# Fitting an antibody to a Sphingomonas XRE family regulator

The antibody Fv covers a patch of helices and loops on a DNA-binding XRE family transcriptional regulator from an unclassified Sphingomonas. An arginine-rich helix and the loop after it form one part of the patch, and an acidic stretch near the C-terminus forms another, with nonpolar side chains among the charges. All structures and binding effects here are computed, not measured, and may be mistaken.

Target: MILIVRGATGNIAVDATAMDVRQRLGQNIRRLRRARGLAQEKFALQFGIDRTYVSGIERGARNPTVTIVQRFADALEVPIAELFAEHE

Starting antibody: VH: QVQLVESGGGSVQPGRSLRLSCEASGFTFSDYDMHWVRQPPGKGLEWVSSISKKGRYIAYADSVKGRFTISRDNARNSLYLQMNSLRLEDTAFYYCAKSSRITVREILGIDYWGQGTLVTVSS VL: QSVLTQPPSASGTPGQRVTISCSGSSSNIGDDGAYWYQQLPGTAPKLLIYRSNKRASGVPDRFSGSRSGTSASLAISGLRSEDEADYYCAAPDSSVALGRVFGTGTKVTVL

Here is the predicted structure of the unmutated complex.
């Protein structure tokens, strides 16, 4: 049960609770941005923020504030809840 | 059932203007991105312009940029195309088209088209 | 401006399989996949395939789509006379917000 000490606990947590909320947010933003036909750079201009920050959020490497998340929802023209919808 | 009904087509001389309308019914118009796509008689489809459901994102084909203006009125379920400085090459059937609803679970392209309205530009 | 290239025509006899290619680029088919539309004579286009290989509601399973790299393909198996139409591929264009690019079109003739 070596995985339970480290790998199994981390893996089980990911499997049992779906993906990390930052990863879910990032994947959903990317899907919705791409559905709009928007390159990251043009999308970042909508925020007045550089592409690296948008890229970091899409990869799940950033933990944006609720206010920043709302700005993404507004820019993508979806309810904020859609940014956290579960992917099947 | 989804309906998209275009109107406002007709014959005009080069340099004149026309305004196309598209009346939508059978769906929540304000939930969907909308498009204009044209087809010269006997030729292929050409994307003209698109507008997002809230109107924040608007795009034009290079061939019409600066001459055509897309707009929408969500209270009236209507899509518009103002066509200024018309040229011979703008002669086409103009289709109003609807995107599918965009969600993270399901992403579809244009899923319904109107029957089109003919614009003829000739001297 | 992006262009999706299709053969101008394709033909087959009833019951045969016809395929139509669609060549694009990494900014459209390569990233977002392809959509396929059928246009019967004198009618508006109808969605057949979305996201390269998914059939729209009500589309028979003899229509199928695939993607390889920056190219897409539509296959019509068990060809029928009612399949005689123009077929267009399309894709989002990531260089323009909300942009769409259409293929040059393929006229399918049933011999």

Numbering is sequential along each chain. Antibody residues carry VH or VL, and unprefixed residues belong to the target. Each mutant is compared with the parent sequence, meaning the best design so far.

## 1. What does changing VH arginine 56 to leucine and VH tyrosine 57 to alanine do?

Predicted affinity holds steady, and the parent sequence stays. VH Ala57 gives up the tyrosine's packing on Leu38 and Ala75 and its hydrogen bond to the Ala75 backbone. VH Leu56 settles against Phe47 and Glu77, which may compensate.

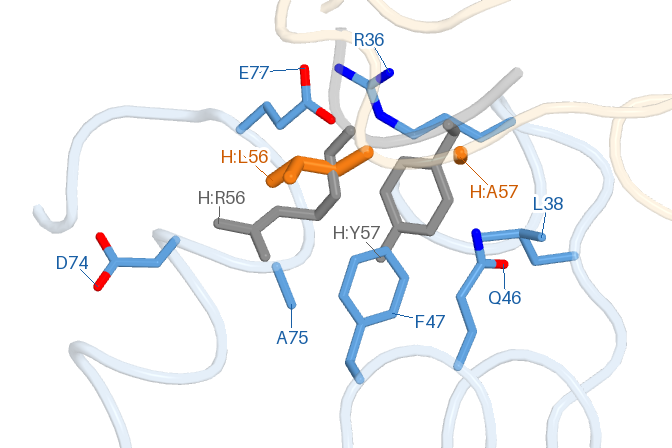
VH arginine 56 to leucine and VH tyrosine 57 to alanine near Phe47, Ala75 and Glu77, with old side chains gray, new ones orange and the target blue. Each close-up shows one of several predicted models, with close polar atoms joined by dashes; the text counts only contacts that most of the models share.

## 2. What about VH aspartate 33 to lysine with VL serine 95 to asparagine?

Predicted affinity falls sharply, and the mutant has no reliable pose. VH Asp33 forms a salt bridge with Arg36, so a lysine here plausibly turns attraction into repulsion. VL Ser95 only grazes Lys42, making it the less likely cause.

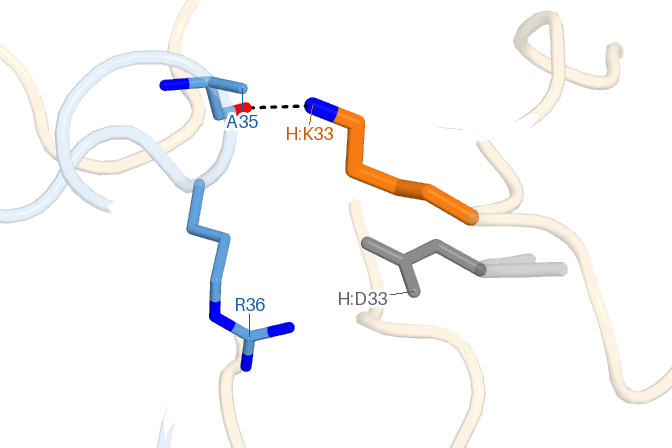
VH aspartate 33 to lysine, beside Ala35 and Arg36.

## 3. How does VH lysine 53 to proline with VH arginine 56 to asparagine fare?

There is little change in predicted affinity. VH Pro53 loses the lysine's hydrogen bonds with Glu77 but removes a positive charge near Arg36. VH Asn56 hydrogen-bonds to Glu77 and Gln46, so gains and losses may cancel.

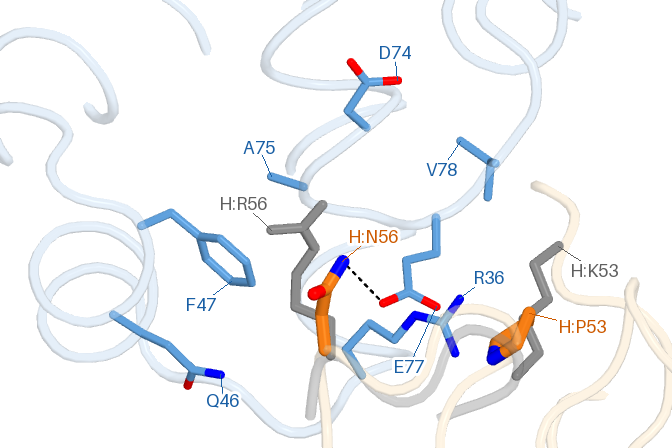
VH lysine 53 to proline and VH arginine 56 to asparagine, near Arg36, Gln46 and Glu77.

## 4. What if VH lysine 53 to proline comes with VH arginine 56 to lysine?

Predicted affinity again stays level. VH Pro53 still rests on Glu77, and VH Lys56 keeps the backbone hydrogen bond to it while leaving Ala75. This part of CDR-H2 appears tolerant, but neither proline mutant is carried forward.

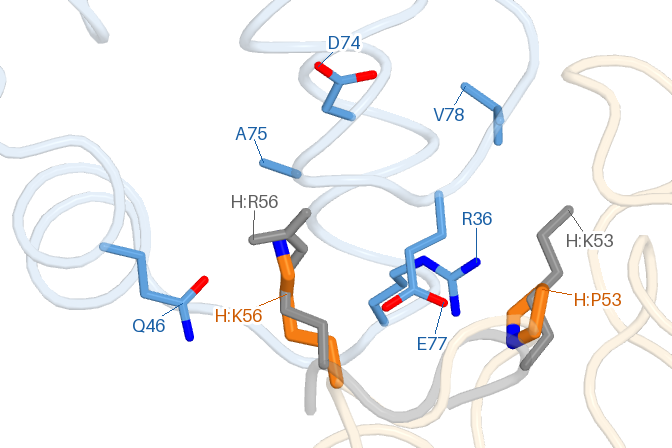
VH lysine 53 to proline and VH arginine 56 to lysine, near Ala75 and Glu77.

## 5. What follows from VH isoleucine 102 to tyrosine and VL alanine 97 to serine?

Predicted affinity rises, and this mutant becomes the parent sequence. VH Ile102 packs only on Ala35, whereas the tyrosine also reaches Arg36, whose long side chain suits an aromatic neighbor. VL Ser97 hardly meets the target. The ring is the likelier contributor, though the substitutions are not separated.

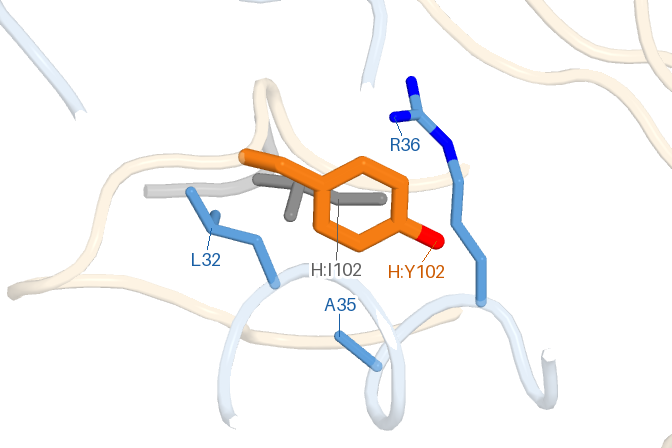
VH isoleucine 102 to tyrosine, beside Leu32, Ala35 and Arg36.

## 6. What happens with VL aspartate 31 to glutamine and VL proline 92 to valine?

The prediction is essentially unchanged. VL Gln31 replaces salt bridges to Arg30 and Arg34 with a backbone hydrogen bond to Arg34, and packing at VL 92 shifts from Ala35 to Gly37. Those salt bridges seem dispensable.

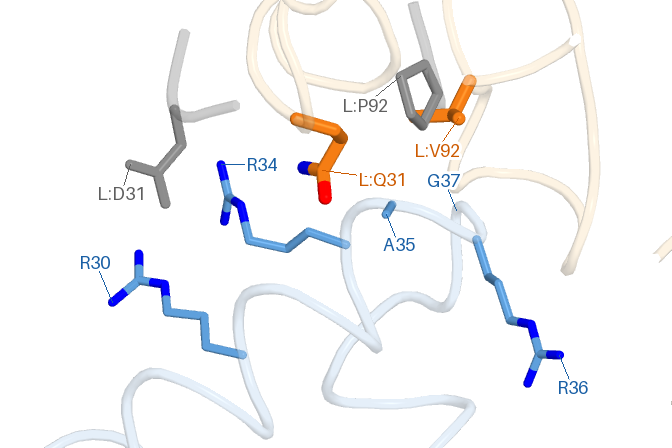
VL aspartate 31 to glutamine and VL proline 92 to valine, near Arg30, Arg34, Ala35 and Gly37.

## 7. What is the effect of VH lysine 54 to glutamine with VH arginine 105 to methionine?

Predicted affinity falls. VH Gln54 keeps the lysine's contacts with Glu77, but VH Met105 loses the arginine's packing and hydrogen bond at Glu86, retaining only His87. Both substitutions remove positive charge near acidic residues, so either could contribute.

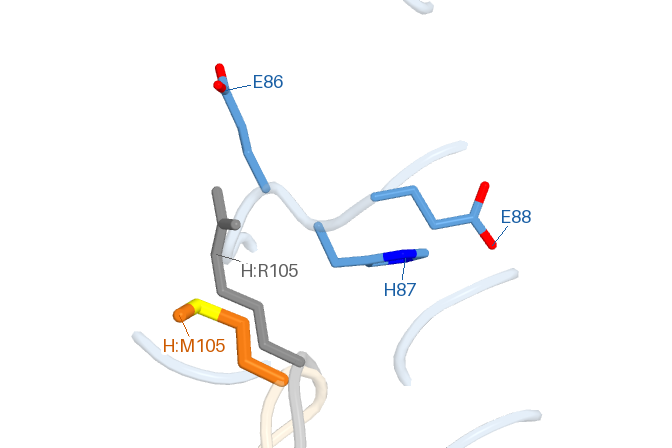
VH arginine 105 to methionine, beside Glu86, His87 and Glu88.

## 8. And VH arginine 105 to proline with VL proline 92 to methionine?

A large fall in predicted affinity follows, with no dependable pose. Proline cannot donate the arginine's hydrogen bond to the Glu86 backbone and may distort CDR-H3. VL Met92 could also crowd the spot where the proline meets Ala35.

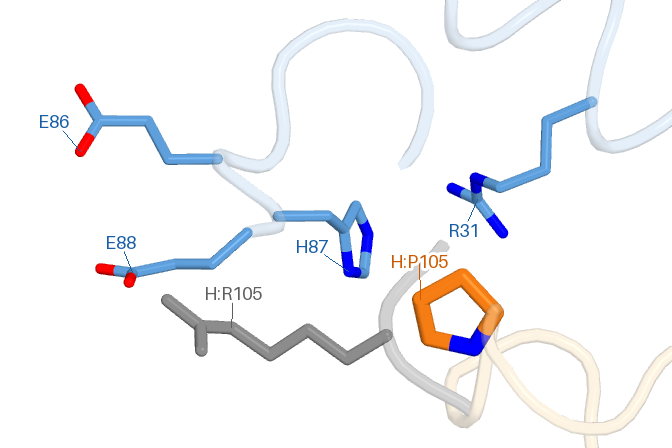
VH arginine 105 to proline, near Glu86 and His87.

## 9. Where do VH glycine 55 to leucine and VL arginine 51 to asparagine lead?

Predicted affinity stays about where it was. VL Asn51 removes a like charge near Arg31 but makes almost no contact, and VH 55 only brushes Glu77 before and after. Both positions look peripheral.

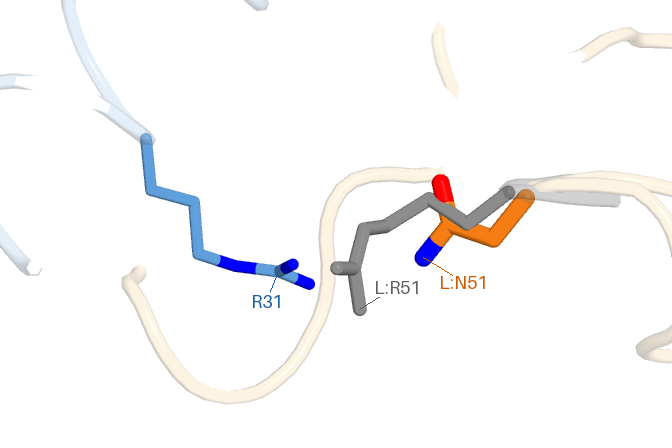
VL arginine 51 to asparagine, near Arg31.

## 10. What comes of VH arginine 56 to lysine and VH tyrosine 57 to methionine?

Predicted affinity rises, and both substitutions enter the parent sequence. VH Lys56 trades the arginine's current salt bridge with Glu77 for a backbone hydrogen bond to it, and also bonds to the Asp74 backbone. VH Met57 keeps Leu38 and exchanges Gln46 and Ala75 for Arg36 and Glu77. Its flexible chain may fit better than the ring, but the credit cannot be divided.

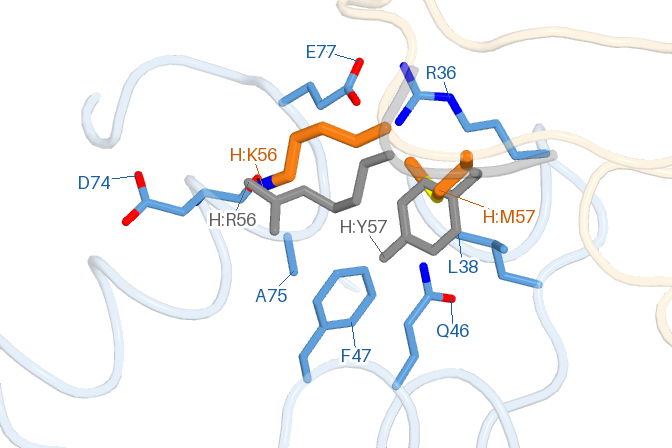
VH arginine 56 to lysine and VH tyrosine 57 to methionine, near Arg36, Leu38, Asp74 and Glu77.

## 11. How do VH tyrosine 102 to valine and VL aspartate 31 to tyrosine compare?

Predicted affinity falls steeply. In the current parent sequence, VH Tyr102 packs among Leu32, Arg36, Leu76 and Val78 and hydrogen-bonds to the Leu32 backbone. Valine reaches only Arg36, probably leaving that pocket underfilled. VL Tyr31 gains hydrogen bonds to Arg33 and Leu38 but loses the Arg34 salt bridge, and may share responsibility.

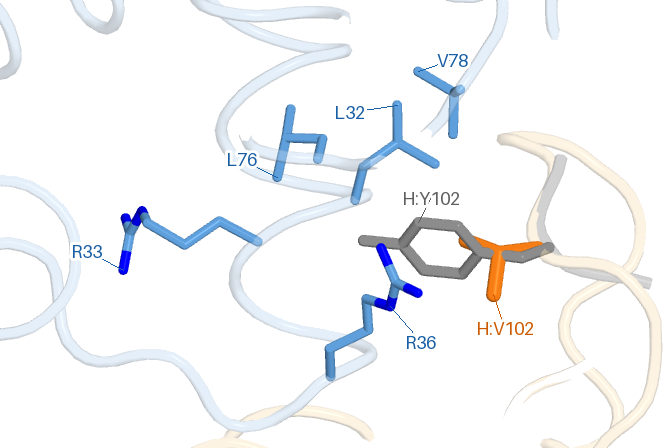
VH tyrosine 102 to valine, among Leu32, Arg36, Leu76 and Val78.

## 12. What about VH lysine 56 to arginine with VH tyrosine 102 to isoleucine?

Restoring these starting residues makes predicted affinity fall. VH Arg56 keeps the lysine's contacts and adds Gln46 and Phe47. VH Ile102 touches Ala35 and Arg36 but misses Leu32, Leu76 and Val78, which again suggests that the tyrosine's reach matters.

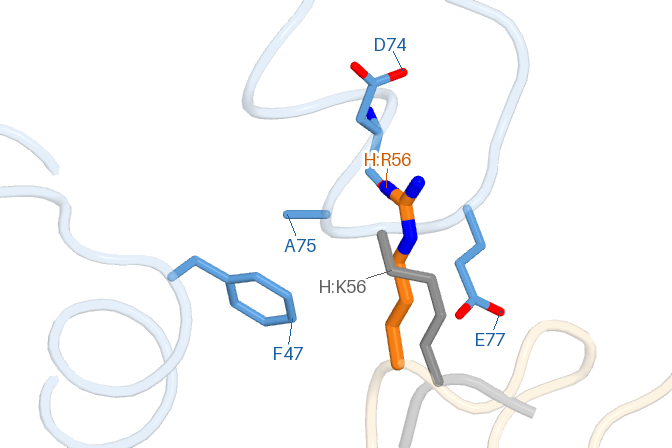
VH lysine 56 to arginine, near Phe47, Asp74 and Glu77.

## 13. What do VH glycine 55 to glutamine and VL proline 92 to leucine do?

They leave predicted affinity much the same. VH Gln55 gains a backbone hydrogen bond to Glu77, and VL Leu92 adds Gly37 to the proline's contact with Ala35. Packing lost elsewhere, on Leu32, Arg34 and Ala39, may offset this.

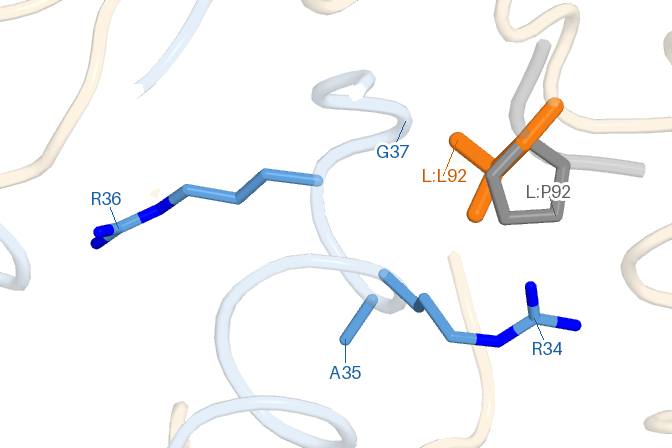
VL proline 92 to leucine, beside Ala35 and Gly37.

## 14. How does VH glycine 55 to aspartate with VH tyrosine 102 to asparagine turn out?

This mutant's predicted affinity falls. VH Asn102 retains only Arg36, so a small polar residue seems no better at filling the pocket than the aliphatic ones. VH Asp55 makes little contact, although its charge near Glu77 could be unfavorable.

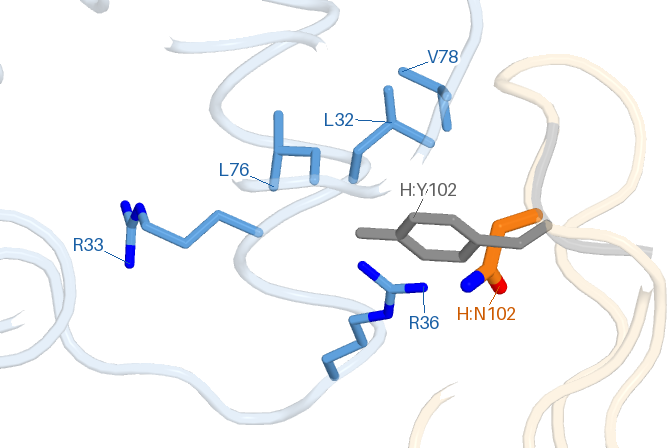
VH tyrosine 102 to asparagine, among Leu32, Arg36, Leu76 and Val78.

## 15. What if VL aspartate 93 goes to asparagine and VL leucine 98 to isoleucine?

Predicted affinity falls, for reasons the local contacts do not explain. VL Ile98 keeps the leucine's packing and backbone hydrogen bond with Arg36, and VL 93 still just skims Gly37. Lost packing elsewhere, on Arg34, Leu76 and Glu82, hints at a small shift in fit.

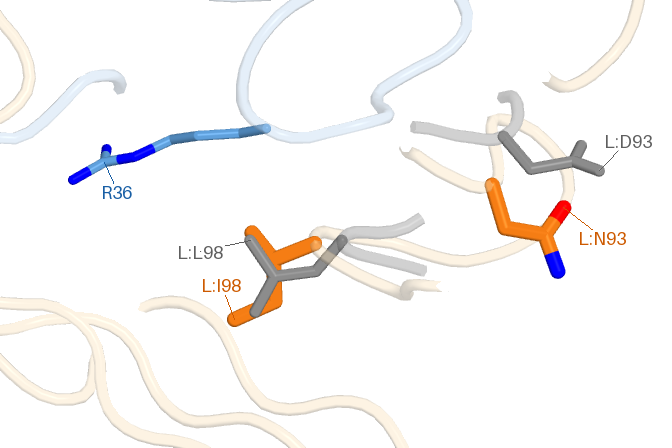
VL aspartate 93 to asparagine and VL leucine 98 to isoleucine, near Arg36.

## 16. What results from VH glycine 109 to alanine and VL aspartate 32 to tyrosine?

Predicted affinity rises, giving a new parent sequence. VL Tyr32 keeps the aspartate's packing on Arg34 and extends to Gly37, whose lack of a side chain leaves room for a ring. VH 109 has no stable target contact either way, but neighboring VH Leu108 now packs on Ala35 and Arg36. The alanine may help by shaping the loop.

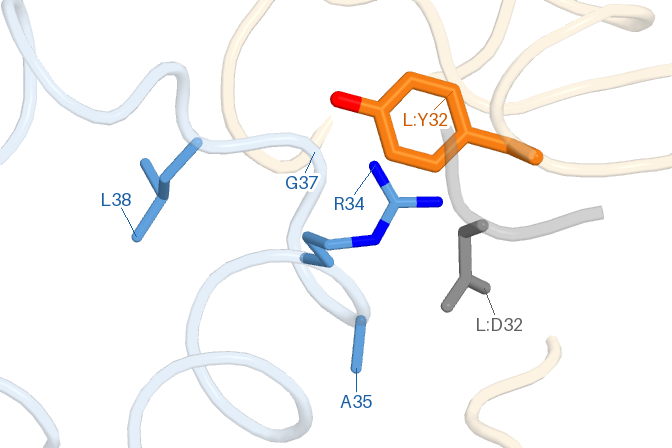
VL aspartate 32 to tyrosine, beside Arg34 and Gly37.

## 17. What happens with VH aspartate 33 to asparagine and VH valine 104 to phenylalanine?

Predicted affinity falls a long way, and the pose becomes uncertain. VH Asn33 lacks the charge for the Arg36 salt bridge. VH Phe104 may also be too large for the valine's place among Asn28, Leu32, Glu82 and His87.

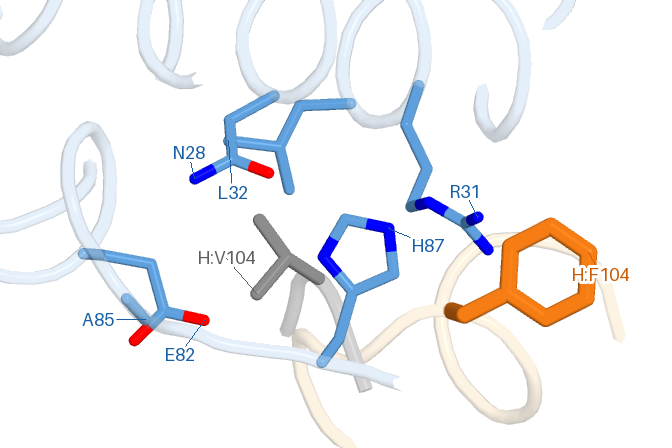
VH valine 104 to phenylalanine near Asn28, Leu32, Glu82 and His87, with the mutant laid onto the earlier design's pose.

## 18. How does VH aspartate 33 to serine with VL aspartate 31 to glutamate fare?

The fall in predicted affinity is large. VH Ser33 loses the salt bridge and scarcely reaches Arg36, while VL Glu31 gains packing and a salt bridge at Arg34. Every mutant lacking VH Asp33 fares badly, which points to its importance, although each carries a second substitution.

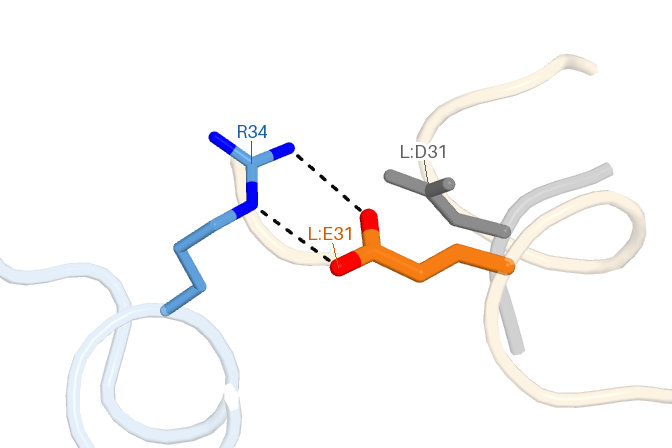
VL aspartate 31 to glutamate beside Arg34, with the old binder laid onto the new pose.

## What this target wants

Mutant 16 is the best design, with a confidently modelled interface and predicted affinity far above the start. It carries VH Lys56, Met57, Tyr102 and Ala109, and VL Tyr32 and Ser97.

Final antibody: VH: QVQLVESGGGSVQPGRSLRLSCEASGFTFSDYDMHWVRQPPGKGLEWVSSISKKGKMIAYADSVKGRFTISRDNARNSLYLQMNSLRLEDTAFYYCAKSSRYTVREILAIDYWGQGTLVTVSS VL: QSVLTQPPSASGTPGQRVTISCSGSSSNIGDYGAYWYQQLPGTAPKLLIYRSNKRASGVPDRFSGSRSGTSASLAISGLRSEDEADYYCAAPDSSVSLGRVFGTGTKVTVL

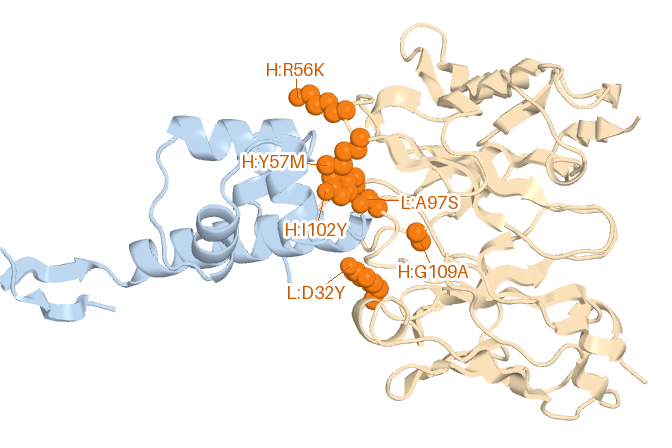
The whole final complex, with the target pale blue, the antibody pale orange and side chains that differ from the start as orange spheres.

The predictions favor surrounding Arg36 with an aspartate at VH 33, a tyrosine at VH 102 that also reaches Leu32 and Val78, and leucines at VH 108 and VL 98. They also favor a compact valine at VH 104 and an arginine at VH 105 that bonds to the Glu86 backbone.

Around Glu77, the favored CDR-H2 supplies hydrogen bonds from VH Ser52, Lys53, Lys54 and Lys56, while VH Met57 covers Leu38 and Phe47. A tyrosine at VL 32 suits Arg34 and Gly37. VH 55, VL 51 and, for valine or leucine, VL 92 look tolerant.

Since all substitutions come in pairs, individual effects remain inferences. The predictions argue most consistently against removing the negative charge at VH 33, shrinking VH 102 or replacing the arginine at VH 105.